# Shaping a minibinder against a GIY-YIG nuclease

The target is a GIY-YIG nuclease family protein from Alphaproteobacteria.

Target sequence: MRTYFVYILASQPHGTLYVGVTNDLLSRVEAHRNGEGSKFTSRYNVGLLVHYELFTDIEQAIQREKSLKRYRRDWKINLIERENPNWQDLYPKLRALPGNASDAPGAGLGPRDKPEDDNG

Starting binder, the first template: NPPSPEEEEENAPLDPEERESYREYLRARLRRMRRRGHSRRTIRRVRREYRRAKTEKEAYAVFDKYFGLPND

A model of the two together, with the target as the first chain:
Amino acid sequence: MRTYFVYILASQPHGTLYVGVTNDLLSRVEAHRNGEGSKFTSRYNVGLLVHYELFTDIEQAIQREKSLKRYRRDWKINLIERENPNWQDLYPKLRALPGNASDAPGAGLGPRDKPEDDNG
Amino acid sequence: NPPSPEEEEENAPLDPEERESYREYLRARLRRMRRRGHSRRTIRRVRREYRRAKTEKEAYAVFDKYFGLPND
Repeated sequence: MRTYFVYILASQPHGTLYVGVTNDLLSRVEAHRNGEGSKFTSRYNVGLLVHYELFTDIEQAIQREKSLKRYRRDWKINLIERENPNWQDLYPKLRALPGNASDAPGAGLGPRDKPEDDNG
Repeated sequence: NPPSPEEEEENAPLDPEERESYREYLRARLRRMRRRGHSRRTIRRVRREYRRAKTEKEAYAVFDKYFGLPND
């Protein structure tokens, strides 16, 4: 089974919005947050993950993404606030899910992912 | 007359990762066209037009031309 995500990024609550589609939400949002996702999201500082929807059918995912891109701004805001009224960044929770935790960033810093030799 | 951020976004070049999902969509729709008996020439034309699309707006235009939009 393949999964696809239609998602909305924001620069801040009620800020600039970006609608996208991906089969790898974690990697895609990381790229946007690091300024490597697109020129648009880098230029407008758009990197807060404020909404996403899961699909198992690419046609439904693309149809939804097209629909959301054509939404009036107020409708996008209402959609976000339905389940995320405080505009919380959903990326930290997504990254912390089992199987998503990073264990390799900055290979030369690997020992820092462990407690020092002792708890004390 | 400067474009809004939303207009600028749809006219921006597709990046490779965003293009992957659009290509999967294209493949699914072309597979359906083959099952419905569309010619290989027609299938190749759709693929060629998609490959020439450089922006999100251009990719949507190909999808609209051959597949239509469900909300319109």

All structures and outcomes here are computed predictions, and none is confirmed by experiment.

## Charged edges and central tyrosines

Q: Binder D15 forms a salt bridge with target R28, and binder R29 rests against target E59. Is it correct that D15→T/R29→A outperforms the template in predicted binding?

A: No, it underperforms. The binder cannot be placed reliably, so its new contacts are unknown. Losing charge complementarity at either site may contribute.

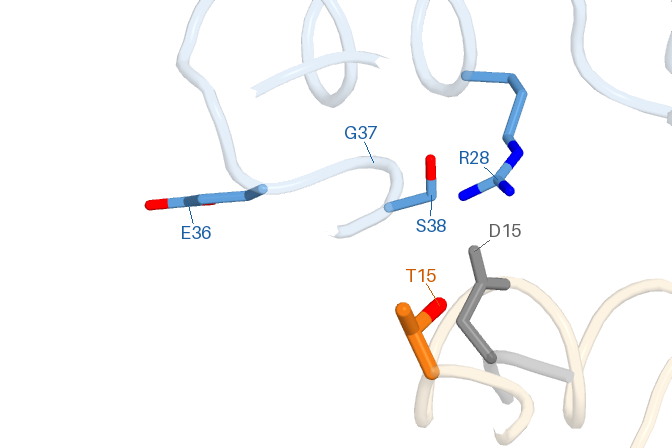
D15→T near target R28, E36, G37 and S38, with the old side chain gray, the new one orange and target residues blue. In every panel, a dashed line is a polar contact in that particular model; a bond that most other predictions lack is treated as absent in the text.

Q: Binder E56 pairs with target K69 but sits near target E65, a like charge. Would predicted binding be better or worse after E56→P?

A: Better, and this design becomes the template. Proline still touches K69. Relief from repulsion, perhaps with a stiffer backbone, seems to outweigh the lost salt bridge.

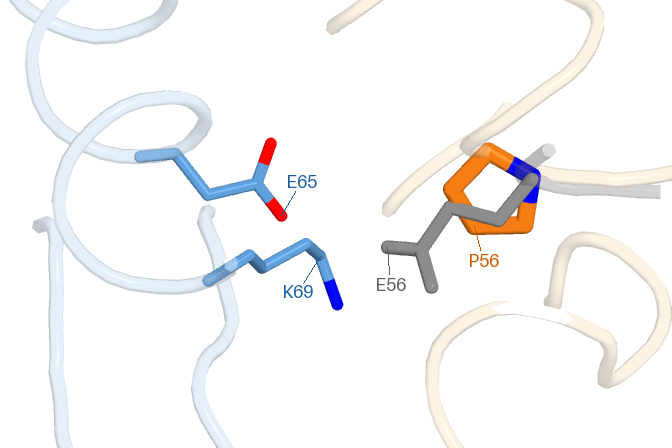
E56→P beside target E65 and K69.

Q: Binder R29 touches target E59, binder Y60 hydrogen-bonds to target E65 and the backbone of I62 and K66, and binder D72 has no lasting partner. Does R29→F/Y60→L/D72→N make a better binder?

A: No, a worse one by prediction. F29 only grazes E59, L60 keeps just K66, and N72 stays free. Leucine's lack of a hydroxyl is a plausible cause, though that swap is not isolated.

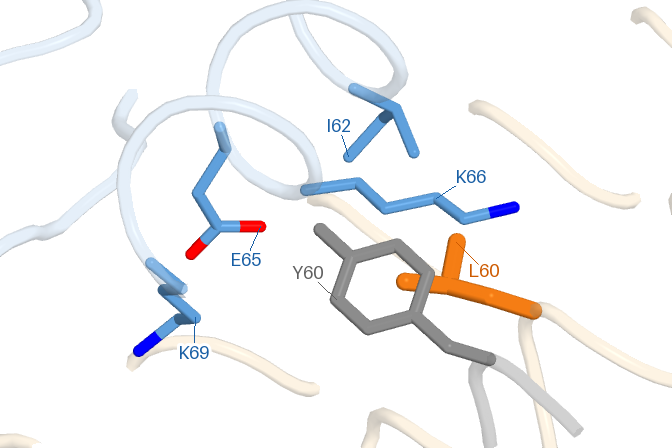
Y60→L among target I62, E65, K66 and K69.

Q: Binder Y22 lies against target V21 and I62 and hydrogen-bonds to E65. Binder R29 meets target E59, and binder Y60 meets target I62, E65 and K66. Does Y22→R/R29→F/Y60→L outperform the template?

A: No, it is predicted to fall far behind. No dependable arrangement emerges, possibly because both aromatic rings around I62 and E65 are gone.

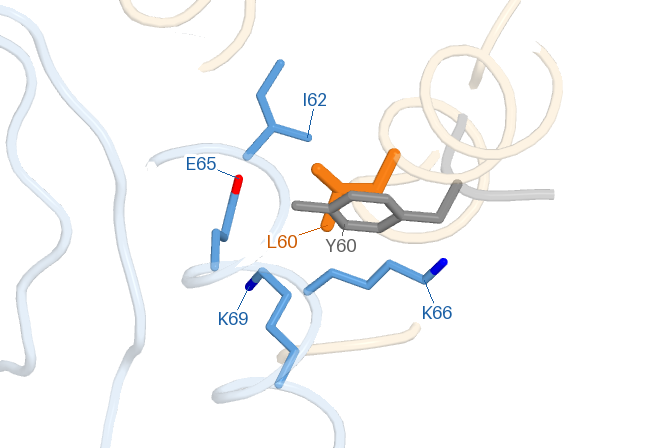
Y60→L with target I62, E65, K66 and K69.

Q: Binder S21 touches target V21, while binder E24 pairs with target R2 and hydrogen-bonds to Y4. Would binding be better or worse after S21→Y/E24→D?

A: Worse, according to the prediction. Y21 adds hydrogen bonds to target T22 and N23, but D24 loses its partners and merely brushes target I58. Aspartate may be too short, or tyrosine too bulky.

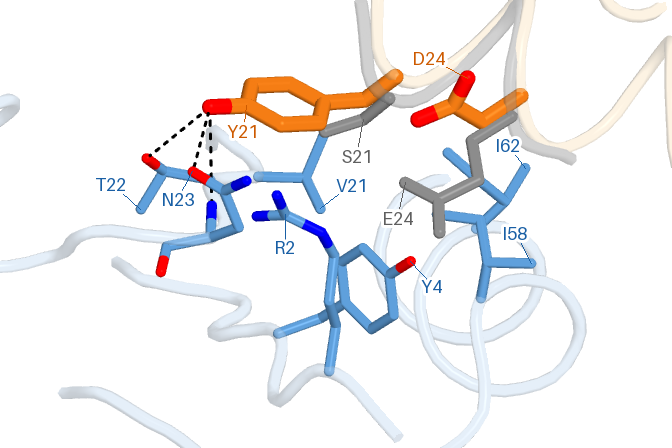
S21→Y/E24→D near target R2, Y4, V21, T22, N23 and I58.

Q: Binder E9 contacts target Y18, V19, F40 and K69. Binder Y22 hydrogen-bonds to target E65, and binder D64 pairs with target K66. Does E9→R/Y22→F/D64→M improve the binder?

A: No, predicted binding is far worse, and the bound geometry is uncertain. Giving up salt bridges to the lysines along with the tyrosine hydroxyl may be too much at once.

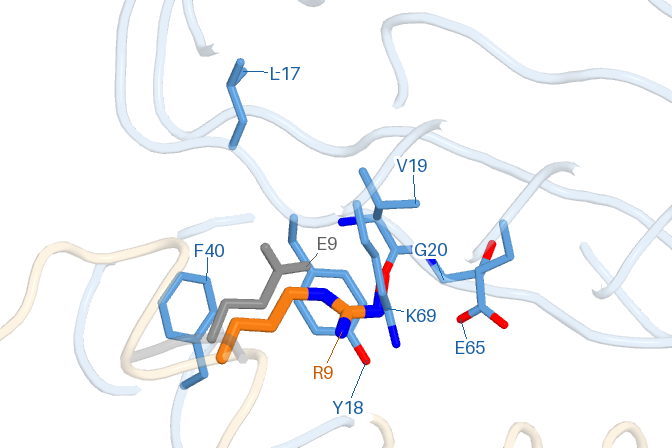
E9→R near target Y18, V19, F40 and K69.

Q: Binder Y22 and Y60 both touch target I62 and hydrogen-bond to E65. Is it correct that Y22→K/Y60→W outperforms the template?

A: No, it is predicted to underperform. K22 forms a salt bridge with E65 but leaves target V21 and I62, while W60 covers target I62 and K66 without hydrogen bonds. Each seems to do only part of a tyrosine's job.

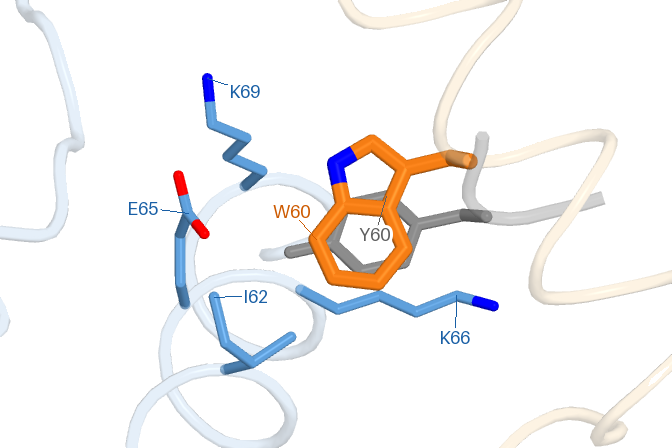
Y60→W against target I62, E65, K66 and K69.

## The acidic residues of the first two helices

Q: Binder E9 lies against target Y18 and F40, hydrogen-bonds to the V19 backbone and pairs with K69. Binder L69 skims target I62 and K66. Would predicted binding be better or worse after E9→R/L69→A?

A: Neither, it should be similar, and the template stays. R9 keeps the aromatic and backbone contacts despite the like charge of K69, and A69 grazes K66. Reach may matter more than charge at position 9.

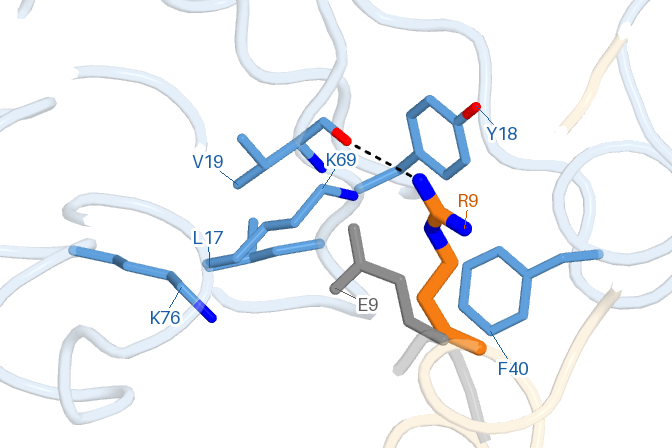
E9→R among target Y18, V19, F40, K69 and K76.

Q: Binder E8 engages target F40, R43 and Y44, binder E18 pairs with target K69, and binder Y22 covers target V21, I62 and E65. Does E8→N/E18→N/Y22→R make a better binder?

A: No, a much worse one by prediction, with no trustworthy placement. Short, neutral asparagines cannot form salt bridges, which probably compounds the loss of the ring.

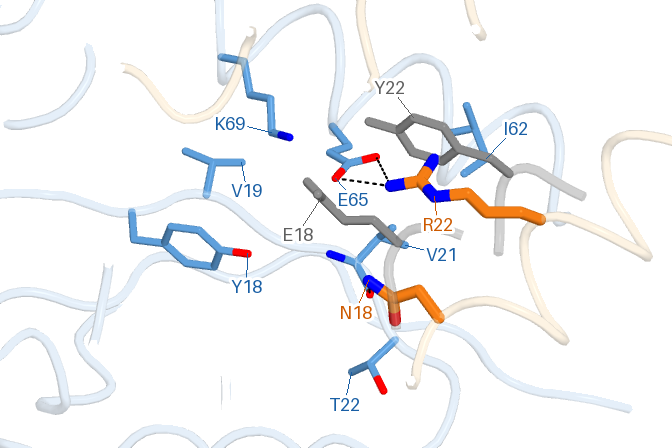
E18→N/Y22→R near target Y18, V21, I62, E65 and K69.

Q: Binder E17, E20 and E24 make polar contacts with target R28, N23, and R2 plus Y4, respectively. Is it correct that E17→R/E20→D/E24→Y outperforms the template?

A: No, its computed binding is weaker. R17 hydrogen-bonds to target S27, D20 hardly reaches N23, and Y24 touches Y4 and hydrogen-bonds to R2. These contacts apparently fail to replace the salt bridges with the target's arginines.

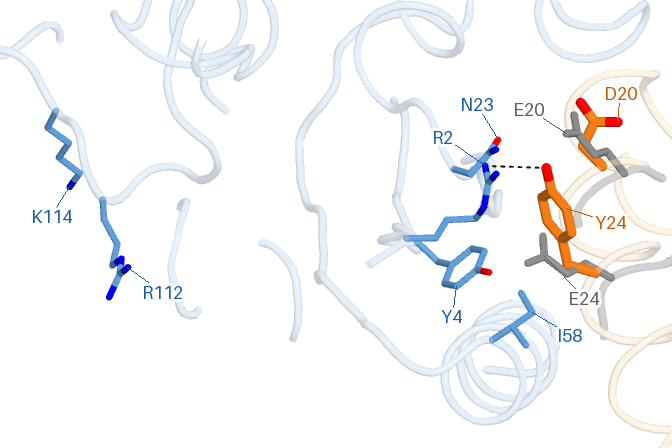
E20→D/E24→Y near target R2, Y4, N23 and I58.

## Along the target helix bearing E65 and K69

Q: Binder P56 rests on target K69. Would predicted binding be better or worse after P56→H?

A: Worse. Histidine also touches K69, but binder E18 loses its salt bridge there, and binder Y60 shifts from target I62 toward K69. Proline may hold these neighbours in a more favorable arrangement.

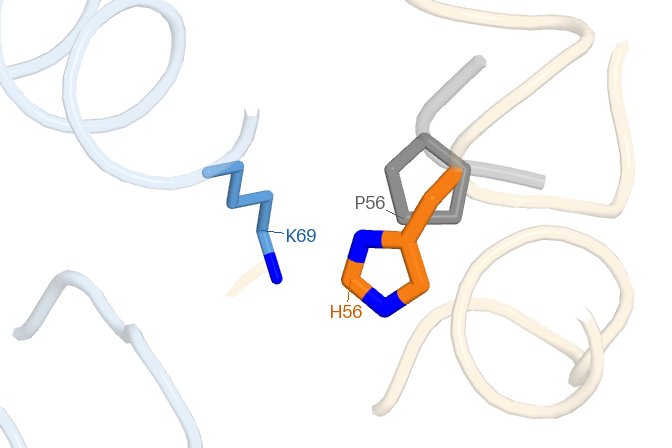
P56→H beside target K69.

Q: Binder P5 touches target T16 and F40, binder R29 meets target E59, and binder Y60 engages target I62, E65 and K66. Does P5→A/R29→E/Y60→N improve the binder?

A: No, it is predicted to be far worse, and its position on the target is unresolved. E29 could repel E59, and asparagine probably cannot span the space that tyrosine fills.

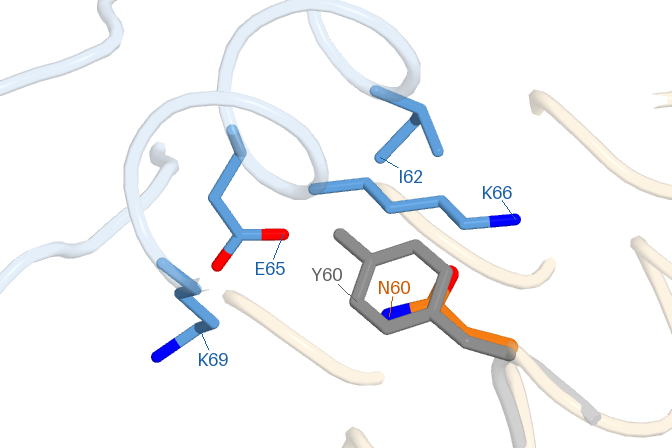
Y60→N near target I62, E65, K66 and K69.

Q: Binder E20 hydrogen-bonds to target N23 and binder Y60 to target E65, while binder L69 skims target I62 and K66. Does E20→T/Y60→R/L69→R outperform the template?

A: No, it is expected to underperform. T20 loses contact, binder R60 approaches target K69, and binder R69 approaches target R70. Added positive charge probably suits this basic patch poorly.

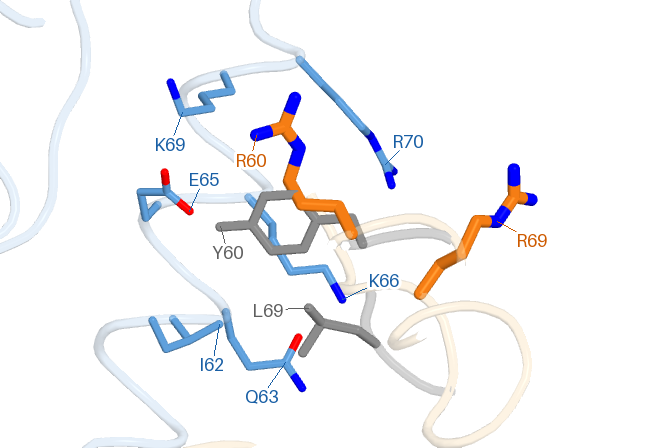
Y60→R/L69→R near target E65, K66, K69 and R70.

Q: Binder Y22 covers target V21 and I62 and hydrogen-bonds to E65. Would binding be better or worse after Y22→R alone?

A: Worse, the prediction suggests. Arginine pairs with E65 but gives up the nonpolar contacts and nears target K69, while binder Y60 loses its hydrogen bonds to the target backbone. A salt bridge appears to be a poor substitute for the ring.

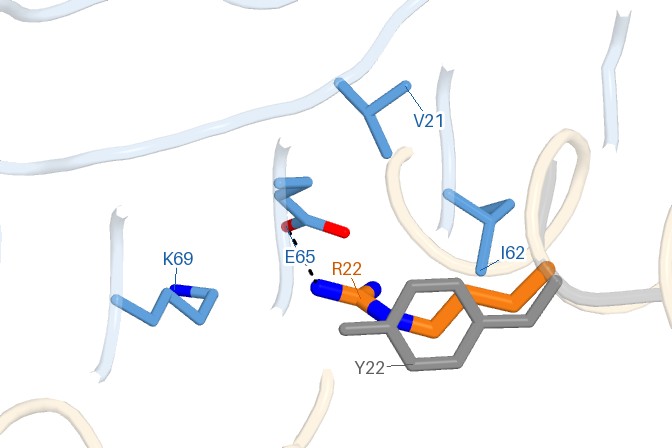
Y22→R among target V21, I62, E65 and K69.

## The target strand and its surroundings

Q: Binder E10 has no regular partner, binder S21 touches target V21, and binder P56 touches target K69. Does E10→Y/S21→I/P56→H make a better binder?

A: Yes, by prediction it does, and all three swaps enter the template. Y10 rests on target R70, I21 spreads across target Y4, V21, T22 and N23, and H56 keeps K69. Since P56→H alone is unfavorable, the gain likely comes from the added packing of Y10, I21 or both.

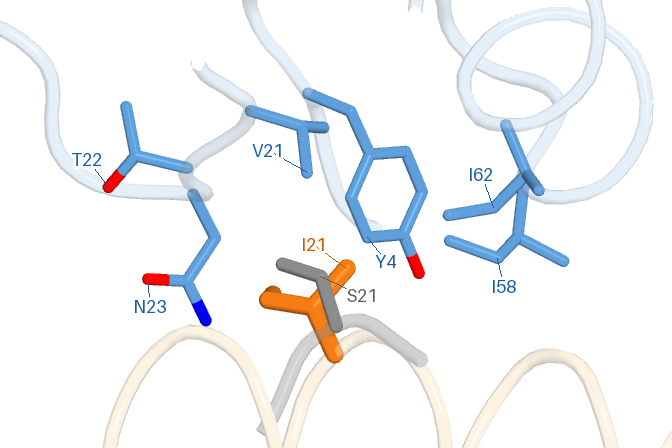
S21→I against target Y4, V21, T22 and N23.

Q: Binder loop residues A12 and P13 make no consistent target contact. Is it correct that A12→S/P13→E outperforms the template?

A: Yes, in predicted binding, so it becomes the template. S12 brushes target Y18 and F40, and E13 forms a salt bridge with target K39. That pairing is a likely contributor, although the swaps are not tested separately.

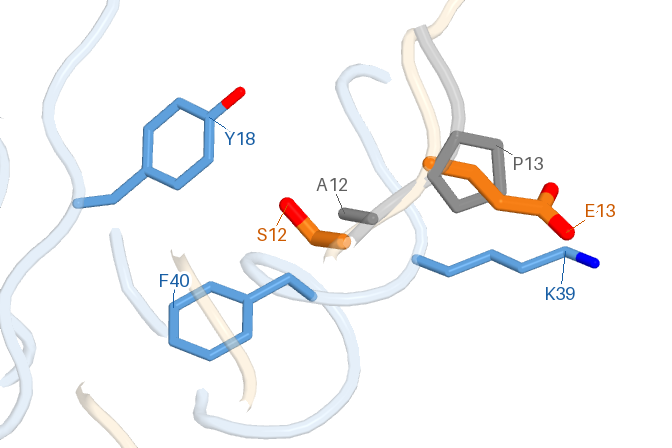
A12→S/P13→E near target Y18, K39 and F40.

Q: Binder E17 pairs with target R28 and hydrogen-bonds to target T22, while binder Y22 engages target I62 and E65. Would predicted binding be better or worse after E17→G/Y22→R?

A: Worse. G17 scarcely reaches R28, and R22 finds no stable partner. Both losses probably loosen the hold of the binder's second helix, which glycine may also destabilize.

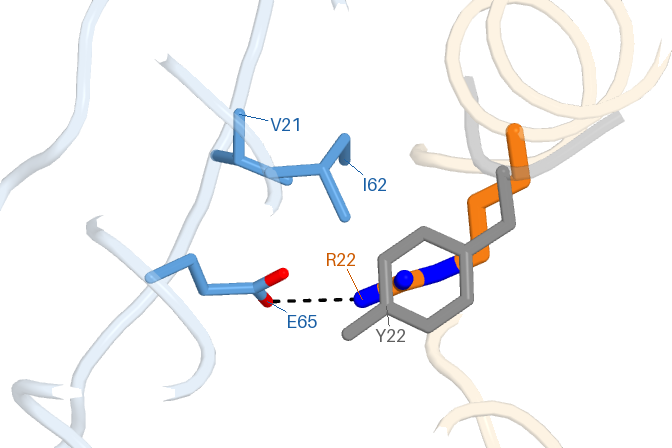
Y22→R near target V21, I62 and E65.

Q: Binder P5 now touches target Y44, and binder Y50 has no persistent target contact. Does P5→A/Y50→F improve the binder?

A: Yes, predicted binding improves, and both swaps are kept. A5 still touches Y44, F50 remains without a target partner, and binder S12 settles against target F40. These small contact changes do not clearly explain the gain.

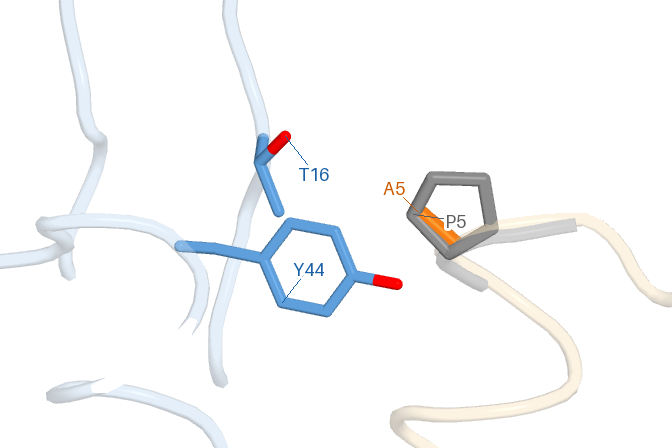
P5→A near target T16 and Y44.

## The whole interface

The best design carries P5→A/E10→Y/A12→S/P13→E/S21→I/Y50→F/E56→H. It is predicted to bind far better than the start, and its interface is modelled with confidence.

Final sequence: NPPSAEEEEYNSELDPEEREIYREYLRARLRRMRRRGHSRRTIRRVRREFRRAKTHKEAYAVFDKYFGLPND

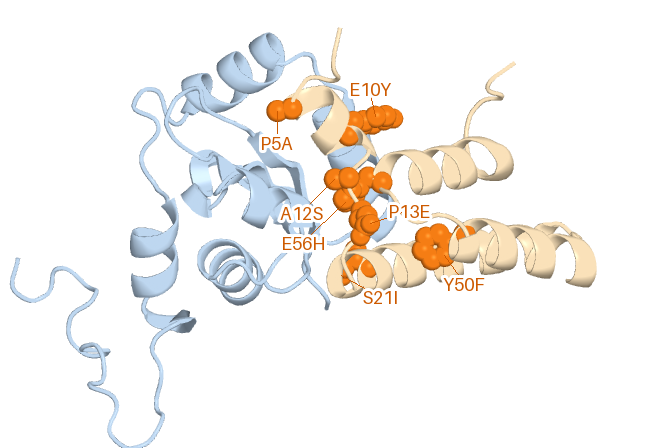
The final complex, with the target pale blue, the binder pale orange and side chains that differ from the start as orange spheres.

The predictions favor tyrosines at binder positions 22 and 60, each supplying a ring for packing and a hydroxyl for target E65. Every design replacing either fares worse, though only position 22 is tested alone. The best design extends this packing with binder I21 on the target strand and binder Y10 on target R70. At position 56, single swaps favor proline over glutamate and histidine, even though histidine is carried along in a successful combination.

Around this center, the predictions favor acids facing the target's basic residues: binder E8, E13, E24 and D64 meet target R43, K39, R2 and K66, respectively, and binder D15 and E17 share target R28. Binder positions 9 and 69 seem more tolerant. Judging mostly from combined swaps, the changes to avoid are removing the central tyrosines, shortening or neutralizing the surrounding acids, and crowding positive charge from the binder's last helix and tail against target K66, K69 and R70.